User: How can a nanobody grip a surface where exposed hydrophobic side chains lie among both acidic and basic ones? The target is major sperm protein from Trichinella.

Target sequence: MEKNSEEIAVIPKGDIWLNWPCLGDQVTNMQIINTGNRPLAWQLSSNHEERYQFMPSRGSLLGNSSVKVCITVKAFSLEAENLELIDDEIIVQWVEDREQRAKFNPKLFDQAKAKWKSVRVRYNA

Starting nanobody: QVQLVESGGSLVQPGGSLRLSCAASGRTFRIKAMGWFRQAPGKEREFVAAILWDFGLTNYADSAKGRFTLSRDNTKNTVYLQMNSLKPDDTAVYYCAASYGFDSPLTESEVDYWGQGTQVTVSS

Predicted complex (target, then binder):
Amino acid sequence: MEKNSEEIAVIPKGDIWLNWPCLGDQVTNMQIINTGNRPLAWQLSSNHEERYQFMPSRGSLLGNSSVKVCITVKAFSLEAENLELIDDEIIVQWVEDREQRAKFNPKLFDQAKAKWKSVRVRYNA
Amino acid sequence: QVQLVESGGSLVQPGGSLRLSCAASGRTFRIKAMGWFRQAPGKEREFVAAILWDFGLTNYADSAKGRFTLSRDNTKNTVYLQMNSLKPDDTAVYYCAASYGFDSPLTESEVDYWGQGTQVTVSS
Repeated sequence: MEKNSEEIAVIPKGDIWLNWPCLGDQVTNMQIINTGNRPLAWQLSSNHEERYQFMPSRGSLLGNSSVKVCITVKAFSLEAENLELIDDEIIVQWVEDREQRAKFNPKLFDQAKAKWKSVRVRYNA
Repeated sequence: QVQLVESGGSLVQPGGSLRLSCAASGRTFRIKAMGWFRQAPGKEREFVAAILWDFGLTNYADSAKGRFTLSRDNTKNTVYLQMNSLKPDDTAVYYCAASYGFDSPLTESEVDYWGQGTQVTVSS
């Protein structure tokens, strides 16, 4: 019996915090957890793809399994050093793999109603 | 402060179509999602559809799937709800909603700004 509608959990809960100024590459981690019993296909994106890289950026998660994602942010600057201009988001999308294949199938995102979680990236001054 | 202005609500016959629009104005920089809720007389306000702005991702309530299409105009901070195959059960006040961000599906507690509503009436 499914207990709730949330199949994907993300760690950390809430925002991802990095350090300001970002004068060189910074690296952090995010964990994506499939809390349900069915295989899921997942993928990551950002509204600032020019500076965020993910390894891995997509894949499959069997029921009750997880993956650790390495997030690299490239050095960047802001006009007038105004941190209020930060609007960075990372989106975790997922869709059920009804054929129960453990291997990533990108076509699932073309046909299905993907769900998502939004994760903000914030910077400590 | 953000203001949301809905338009397009009207009286329409069953099986007809309507297109609702909602324009956001003001300090819209932090708005990350926009969408629609509706409230029929005597009922709780319910989710209809929402779009995650920067990514173009949409989510629909079961009652809207296959009949309603949500789209955006990036240049105008405007969302559109194309409603087809309308039924009397779709009669409601439709409210535009905007949020600083949300997981799917959008809940009322995640909505940061509401429009004033536009009436849709589906009647023979």

Advisor: It has to cover the hydrophobic groups while leaving nearby charges with partners or water. Here that means the target's Ile91 and Trp116, flanked by acidic Asp87 and Glu89 and basic Lys117 and Arg120. All structures and outcomes are computed, with binding predicted from a modelled interface rather than measured. Numbering is sequential along each chain, not an antibody scheme. Each mutant is compared with the template, the best design so far.

User: What does Thr58Val do in the binder's CDR2?

Advisor: The mutant is a better predicted binder and becomes the template. Valine swaps a hydroxyl for a methyl, but both residues only graze the target's Trp116. Elsewhere, binder Asp103 gains a backbone hydrogen bond to target Lys3 and loses its salt bridge to Lys117, while binder Asp54 eases away from the like-charged Glu89. Any benefit seems indirect.

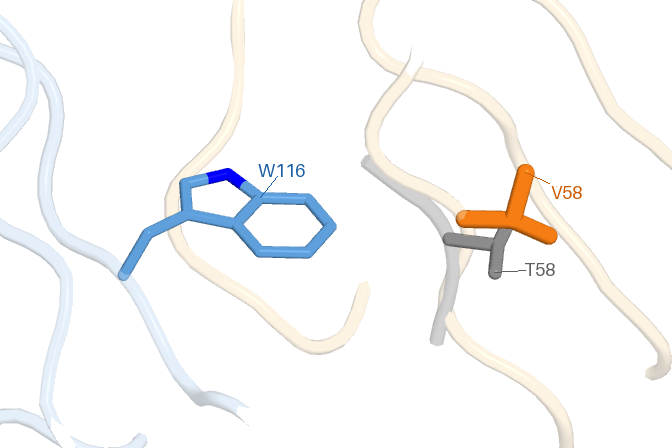
Thr58Val beside target Trp116, with the old side chain gray, the new one orange and target residues blue. In every panel, a dashed line is a polar contact in that particular model; the text follows the consensus of the predictions, so the two can differ.

User: What about Lys32Pro + Ser104Arg, in CDR1 and CDR3?

Advisor: It ranks far lower, and the model cannot place it reliably. In the template, Lys32 forms a salt bridge with target Asp87, and Ser104 hydrogen-bonds to the backbone of target Trp116. Proline removes a charge, and arginine may crowd a close backbone pairing; either could be responsible.

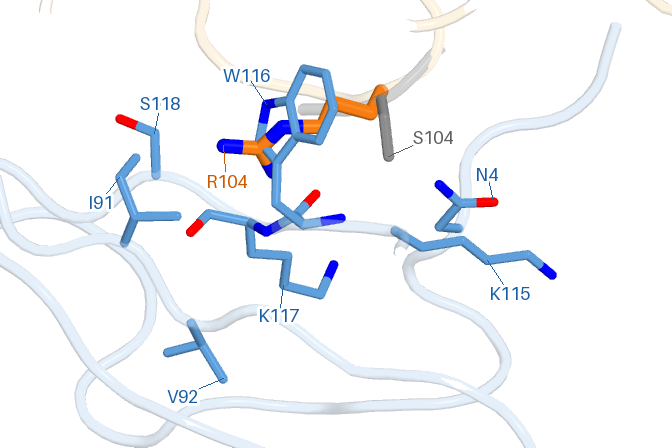
Ser104Arg laid onto the template's pose, near target Lys115, Trp116 and Lys117.

User: And Asp54Asn + Asp103Glu, in CDR2 and CDR3?

Advisor: The predicted effect is strongly negative, with no dependable binding geometry. Asp54 hydrogen-bonds to target Asn47, while Asp103 lies against target Lys3 and Lys117 and bonds to the Ser118 backbone. Both edits are chemically mild, one removing a charge and the other adding length, and their effects cannot be separated.

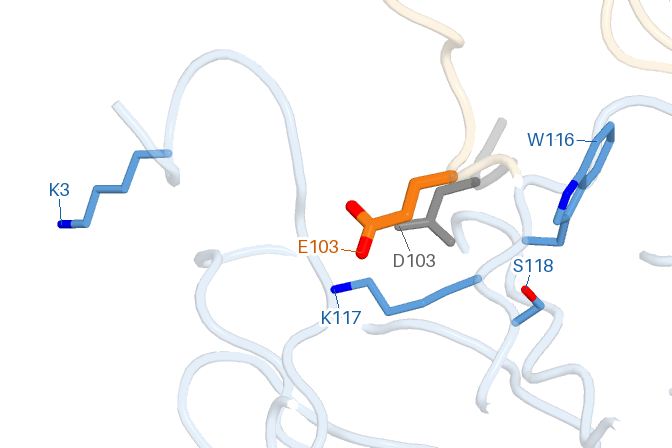
Asp103Glu near target Lys3, Lys117 and Ser118.

User: How does Ala33Gly in CDR1 fare?

Advisor: It scores far above the template and replaces it. Neither residue makes a lasting target contact. Binder Asp103 regains its salt bridge with Lys117, although Asp54 again approaches the target's Glu89. Losing the methyl may let the loops settle differently, but the contacts do not establish why the gain is so large.

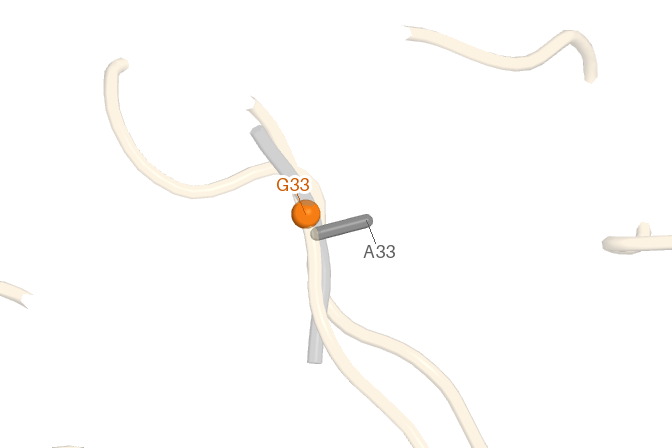
Ala33Gly, with no target residue close enough to be drawn.

User: What happens with Trp53Leu + Leu57Tyr in CDR2?

Advisor: The pair is predicted to be helpful, and both edits join the template. Position 53 has no persistent target contact either way. Leu57 rested against the target's Gln93 and Trp116; tyrosine keeps those, reaches Ile91 and hydrogen-bonds to Ser45. A ring with a polar tip plausibly suits this border between hydrophobic and polar surface, though neither edit is tested alone. Binder Phe29 also meets target Leu85, while Lys32 loses a hydrogen bond to the Asp87 backbone.

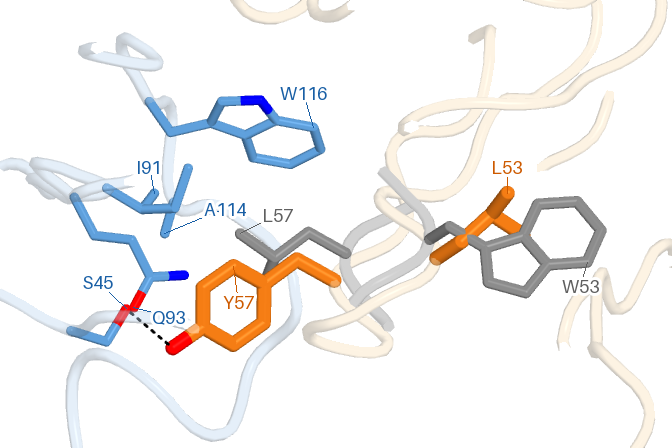
Leu57Tyr and Trp53Leu, with target Ser45, Ile91, Gln93 and Trp116.

User: And Val58Ser in CDR2?

Advisor: It ranks about level, so the template keeps valine. Serine, like valine, just brushes the target's Trp116. Since a small polar residue does as well here, hydrophobicity is an unlikely explanation for valine's earlier gain.

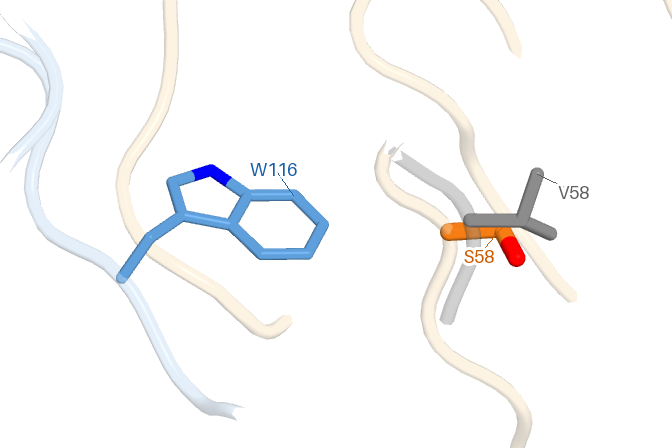
Val58Ser beside target Trp116.

User: What does Tyr57Pro + Asp103Glu do?

Advisor: This mutant is a much poorer predicted binder, and its placement is uncertain. Proline removes the ring and hydroxyl that meet the target's Ile91, Trp116 and Ser45, and constrains the CDR2 backbone. Glutamate lengthens the acid paired with target Lys117. Both mutants containing Glu103 drop steeply, but each carries another edit that could account for it.

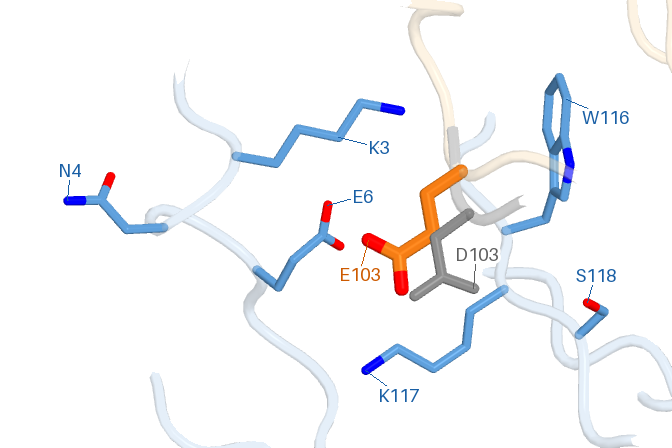
Asp103Glu near target Lys3, Glu6, Lys117 and Ser118.

User: How about Leu52Tyr + Pro105Ala, in CDR2 and CDR3?

Advisor: It scores far below the template. Leu52 sits against the target's Ile91 and Trp116; tyrosine gives up Ile91 and hydrogen-bonds to Glu89 and Ser118. Ala105 keeps proline's backbone bond to target Lys3. Binder Lys32 gains a salt bridge to Glu89, but Asn59 and Ser104 no longer nestle against Trp116. The new polar contacts may not repay the lost packing, though alanine could also loosen CDR3.

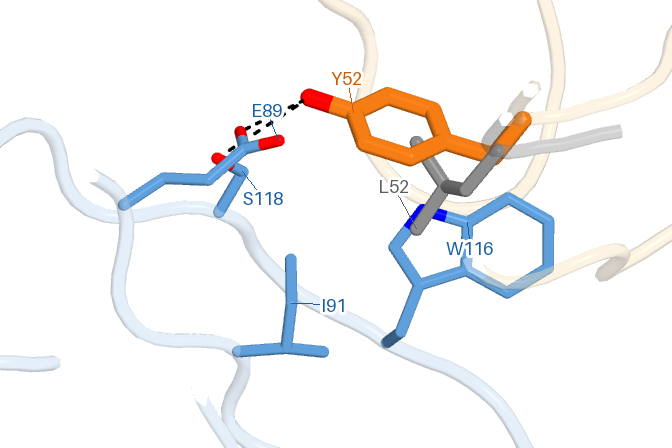
Leu52Tyr among target Glu89, Ile91, Trp116 and Ser118.

User: What is the effect of Phe55Val in CDR2?

Advisor: It is predicted to be very harmful. The phenyl ring spreads across the target's Ser45, Ser46, Asn47, Glu89 and Ile91, whereas valine reaches only Ile91. Binder Asp103 also loses its salt bridge. Valine is hydrophobic but probably too small to cover this patch.

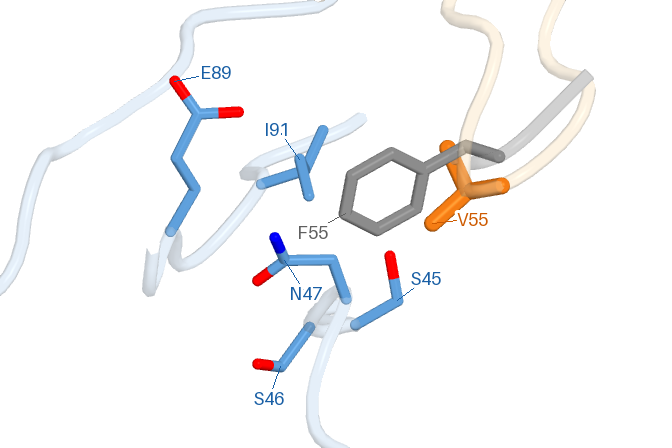
Phe55Val beside target Ser45, Ser46, Asn47, Glu89 and Ile91.

User: And Phe55Leu?

Advisor: Leucine also ranks much lower. It holds the target's Ser46 and Ile91 but loses Ser45, Asn47 and Glu89, and binder Pro105 trades its hydrogen bond to Lys3 for simple contact. A longer aliphatic chain apparently cannot replace a broad, flat ring.

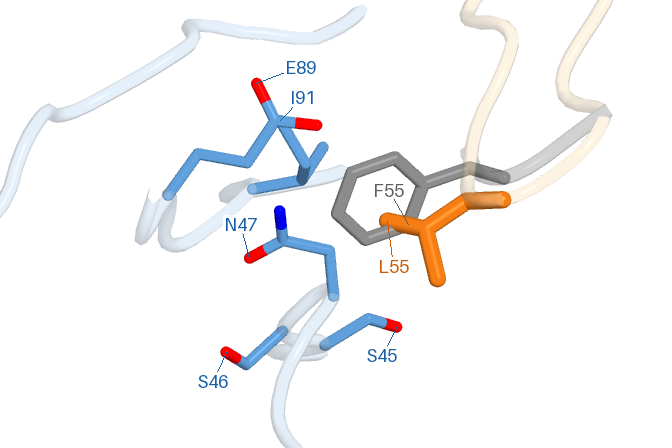
Phe55Leu beside target Ser45, Ser46, Asn47, Glu89 and Ile91.

User: What about Lys32Thr in CDR1?

Advisor: The predicted effect is sharply negative, and the model finds no convincing complex. Lysine lies along the target's Asp87 and Glu89, forming a salt bridge with Asp87. Threonine is short and neutral, so this single edit suggests that reach and positive charge matter beside these acids.

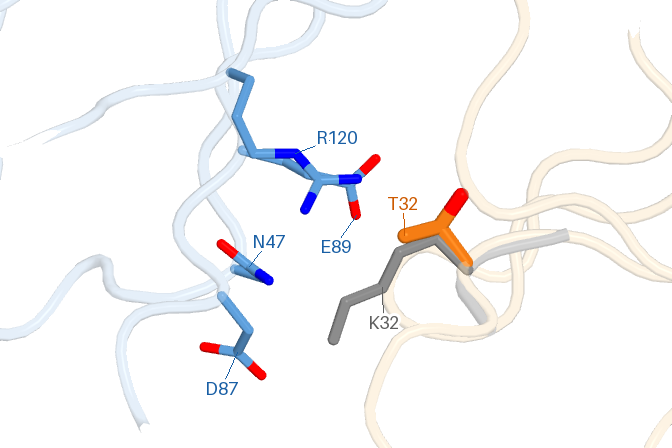
Lys32Thr laid onto the template's pose, near target Asn47, Asp87, Glu89 and Arg120.

User: How does Lys32Arg + Leu52Tyr compare?

Advisor: It is a far poorer predicted binder. Arginine moves the salt bridge from target Asp87 to Glu89 and bonds to the Asp87 backbone, but approaches the positive Arg120. Tyr52 hydrogen-bonds to Glu89, this time retaining Ile91 and Trp116, while binder Asp54 loses its hold on Asn47. Two larger residues may crowd the area around Glu89. Lost Ile91 contact cannot explain both Tyr52 mutants, and neither isolates the tyrosine.

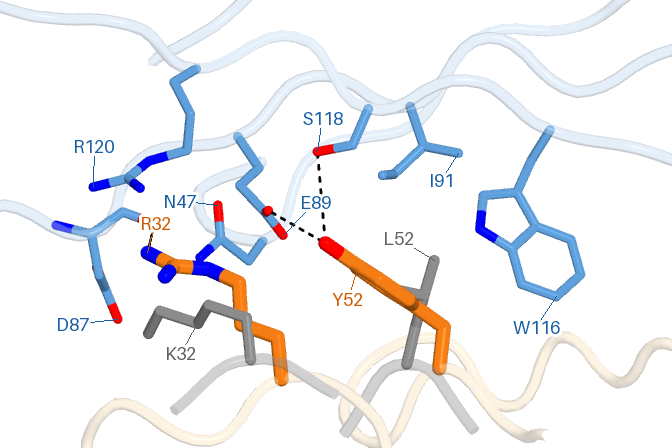
Lys32Arg and Leu52Tyr near target Asp87, Glu89, Ile91, Trp116 and Arg120.

User: What does Asp103Ser do in CDR3?

Advisor: The mutant scores well below the template, a large drop. Serine keeps the hydrogen bonds to target Lys3 and the Ser118 backbone and still touches Lys117, but cannot form the salt bridge. Negative charge probably suits this basic corner. The bridge itself may not be the whole explanation, since Thr58Val ranks higher despite losing it.

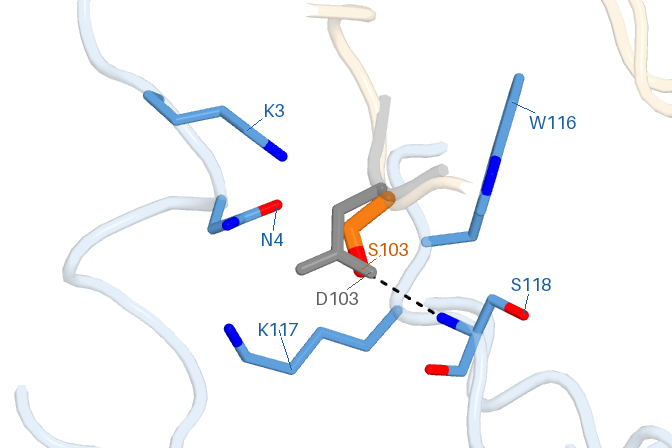
Asp103Ser near target Lys3, Lys117 and Ser118.

User: And Phe102Met in CDR3?

Advisor: It ranks lower. Methionine keeps both the backbone hydrogen bond and the contact with target Trp116, so the contacts alone do not explain the decline. A rigid ring may fit against the indole better than a flexible chain does.

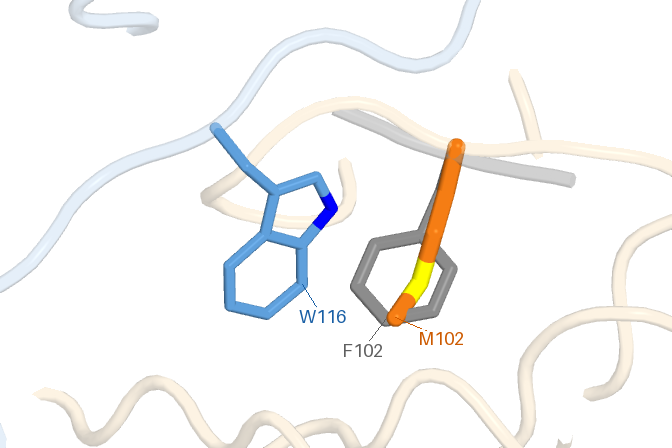
Phe102Met beside target Trp116.

User: What happens with Phe55Pro in CDR2?

Advisor: The edit is predicted to be severely harmful. Proline only skims the target's Ser45, abandoning the rest of the patch that phenylalanine covers, and neighbouring Asp54 loses its hydrogen bond to target Asn47. As with valine and leucine, lost coverage is the likely cost, perhaps compounded by a distorted loop.

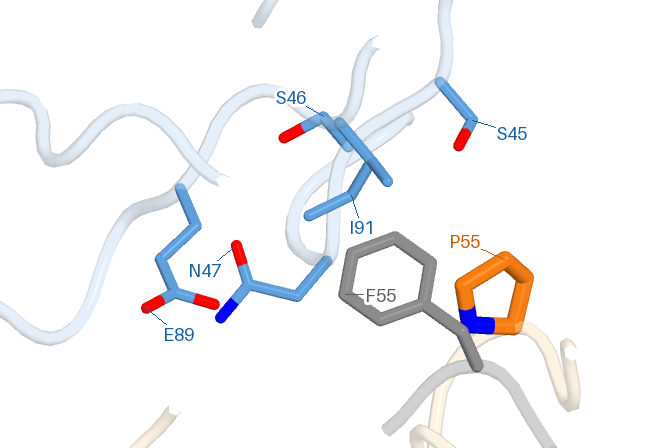
Phe55Pro beside target Ser45, Ser46, Asn47, Glu89 and Ile91.

User: Which design comes out best overall?

Advisor: The one carrying Ala33Gly + Trp53Leu + Leu57Tyr + Thr58Val. It is a far better predicted binder than the start, with a confidently modelled interface.

Final sequence: QVQLVESGGSLVQPGGSLRLSCAASGRTFRIKGMGWFRQAPGKEREFVAAILLDFGYVNYADSAKGRFTLSRDNTKNTVYLQMNSLKPDDTAVYYCAASYGFDSPLTESEVDYWGQGTQVTVSS

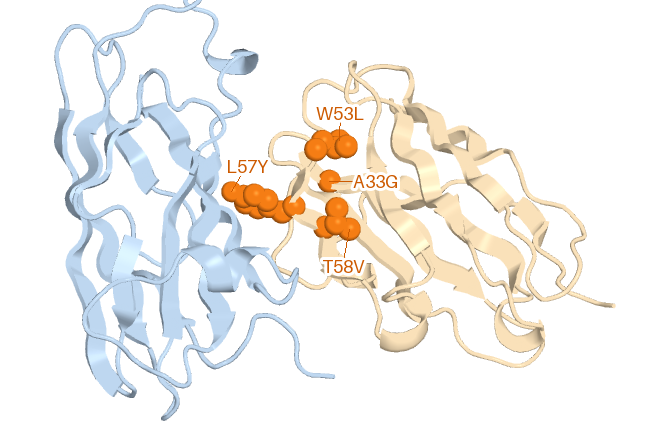
The whole final complex, with the target pale blue, the binder pale orange and side chains that differ from the start as orange spheres.

User: So what does this target want from a binder?

Advisor: The predictions favor covering the target's Ile91 and Trp116 with well-fitted hydrophobic side chains. On the binder, that means a broad ring at Phe55, an aromatic at Phe102, and probably a compact Leu52 and a hydroxyl-tipped Tyr57 reaching target Ser45. Complementary charges flank this core: binder Lys32 faces Asp87 and Glu89, and Asp103 faces Lys117. Small binder Ser104 pairs with the Trp116 backbone, and Asp54 bonds to Asn47, though neither is tested alone. Away from the main contacts, glycine is favored at binder position 33, while 58 accepts valine or serine.

The predictions argue against shrinking Phe55 or replacing Lys32 or Asp103 with short neutral residues. Tyr52, Glu103, Arg104 and proline at 32 or 57 are also suspect, although that evidence comes only from paired edits. Extra hydrogen bonds are no guarantee of better predicted binding when they disturb the existing fit.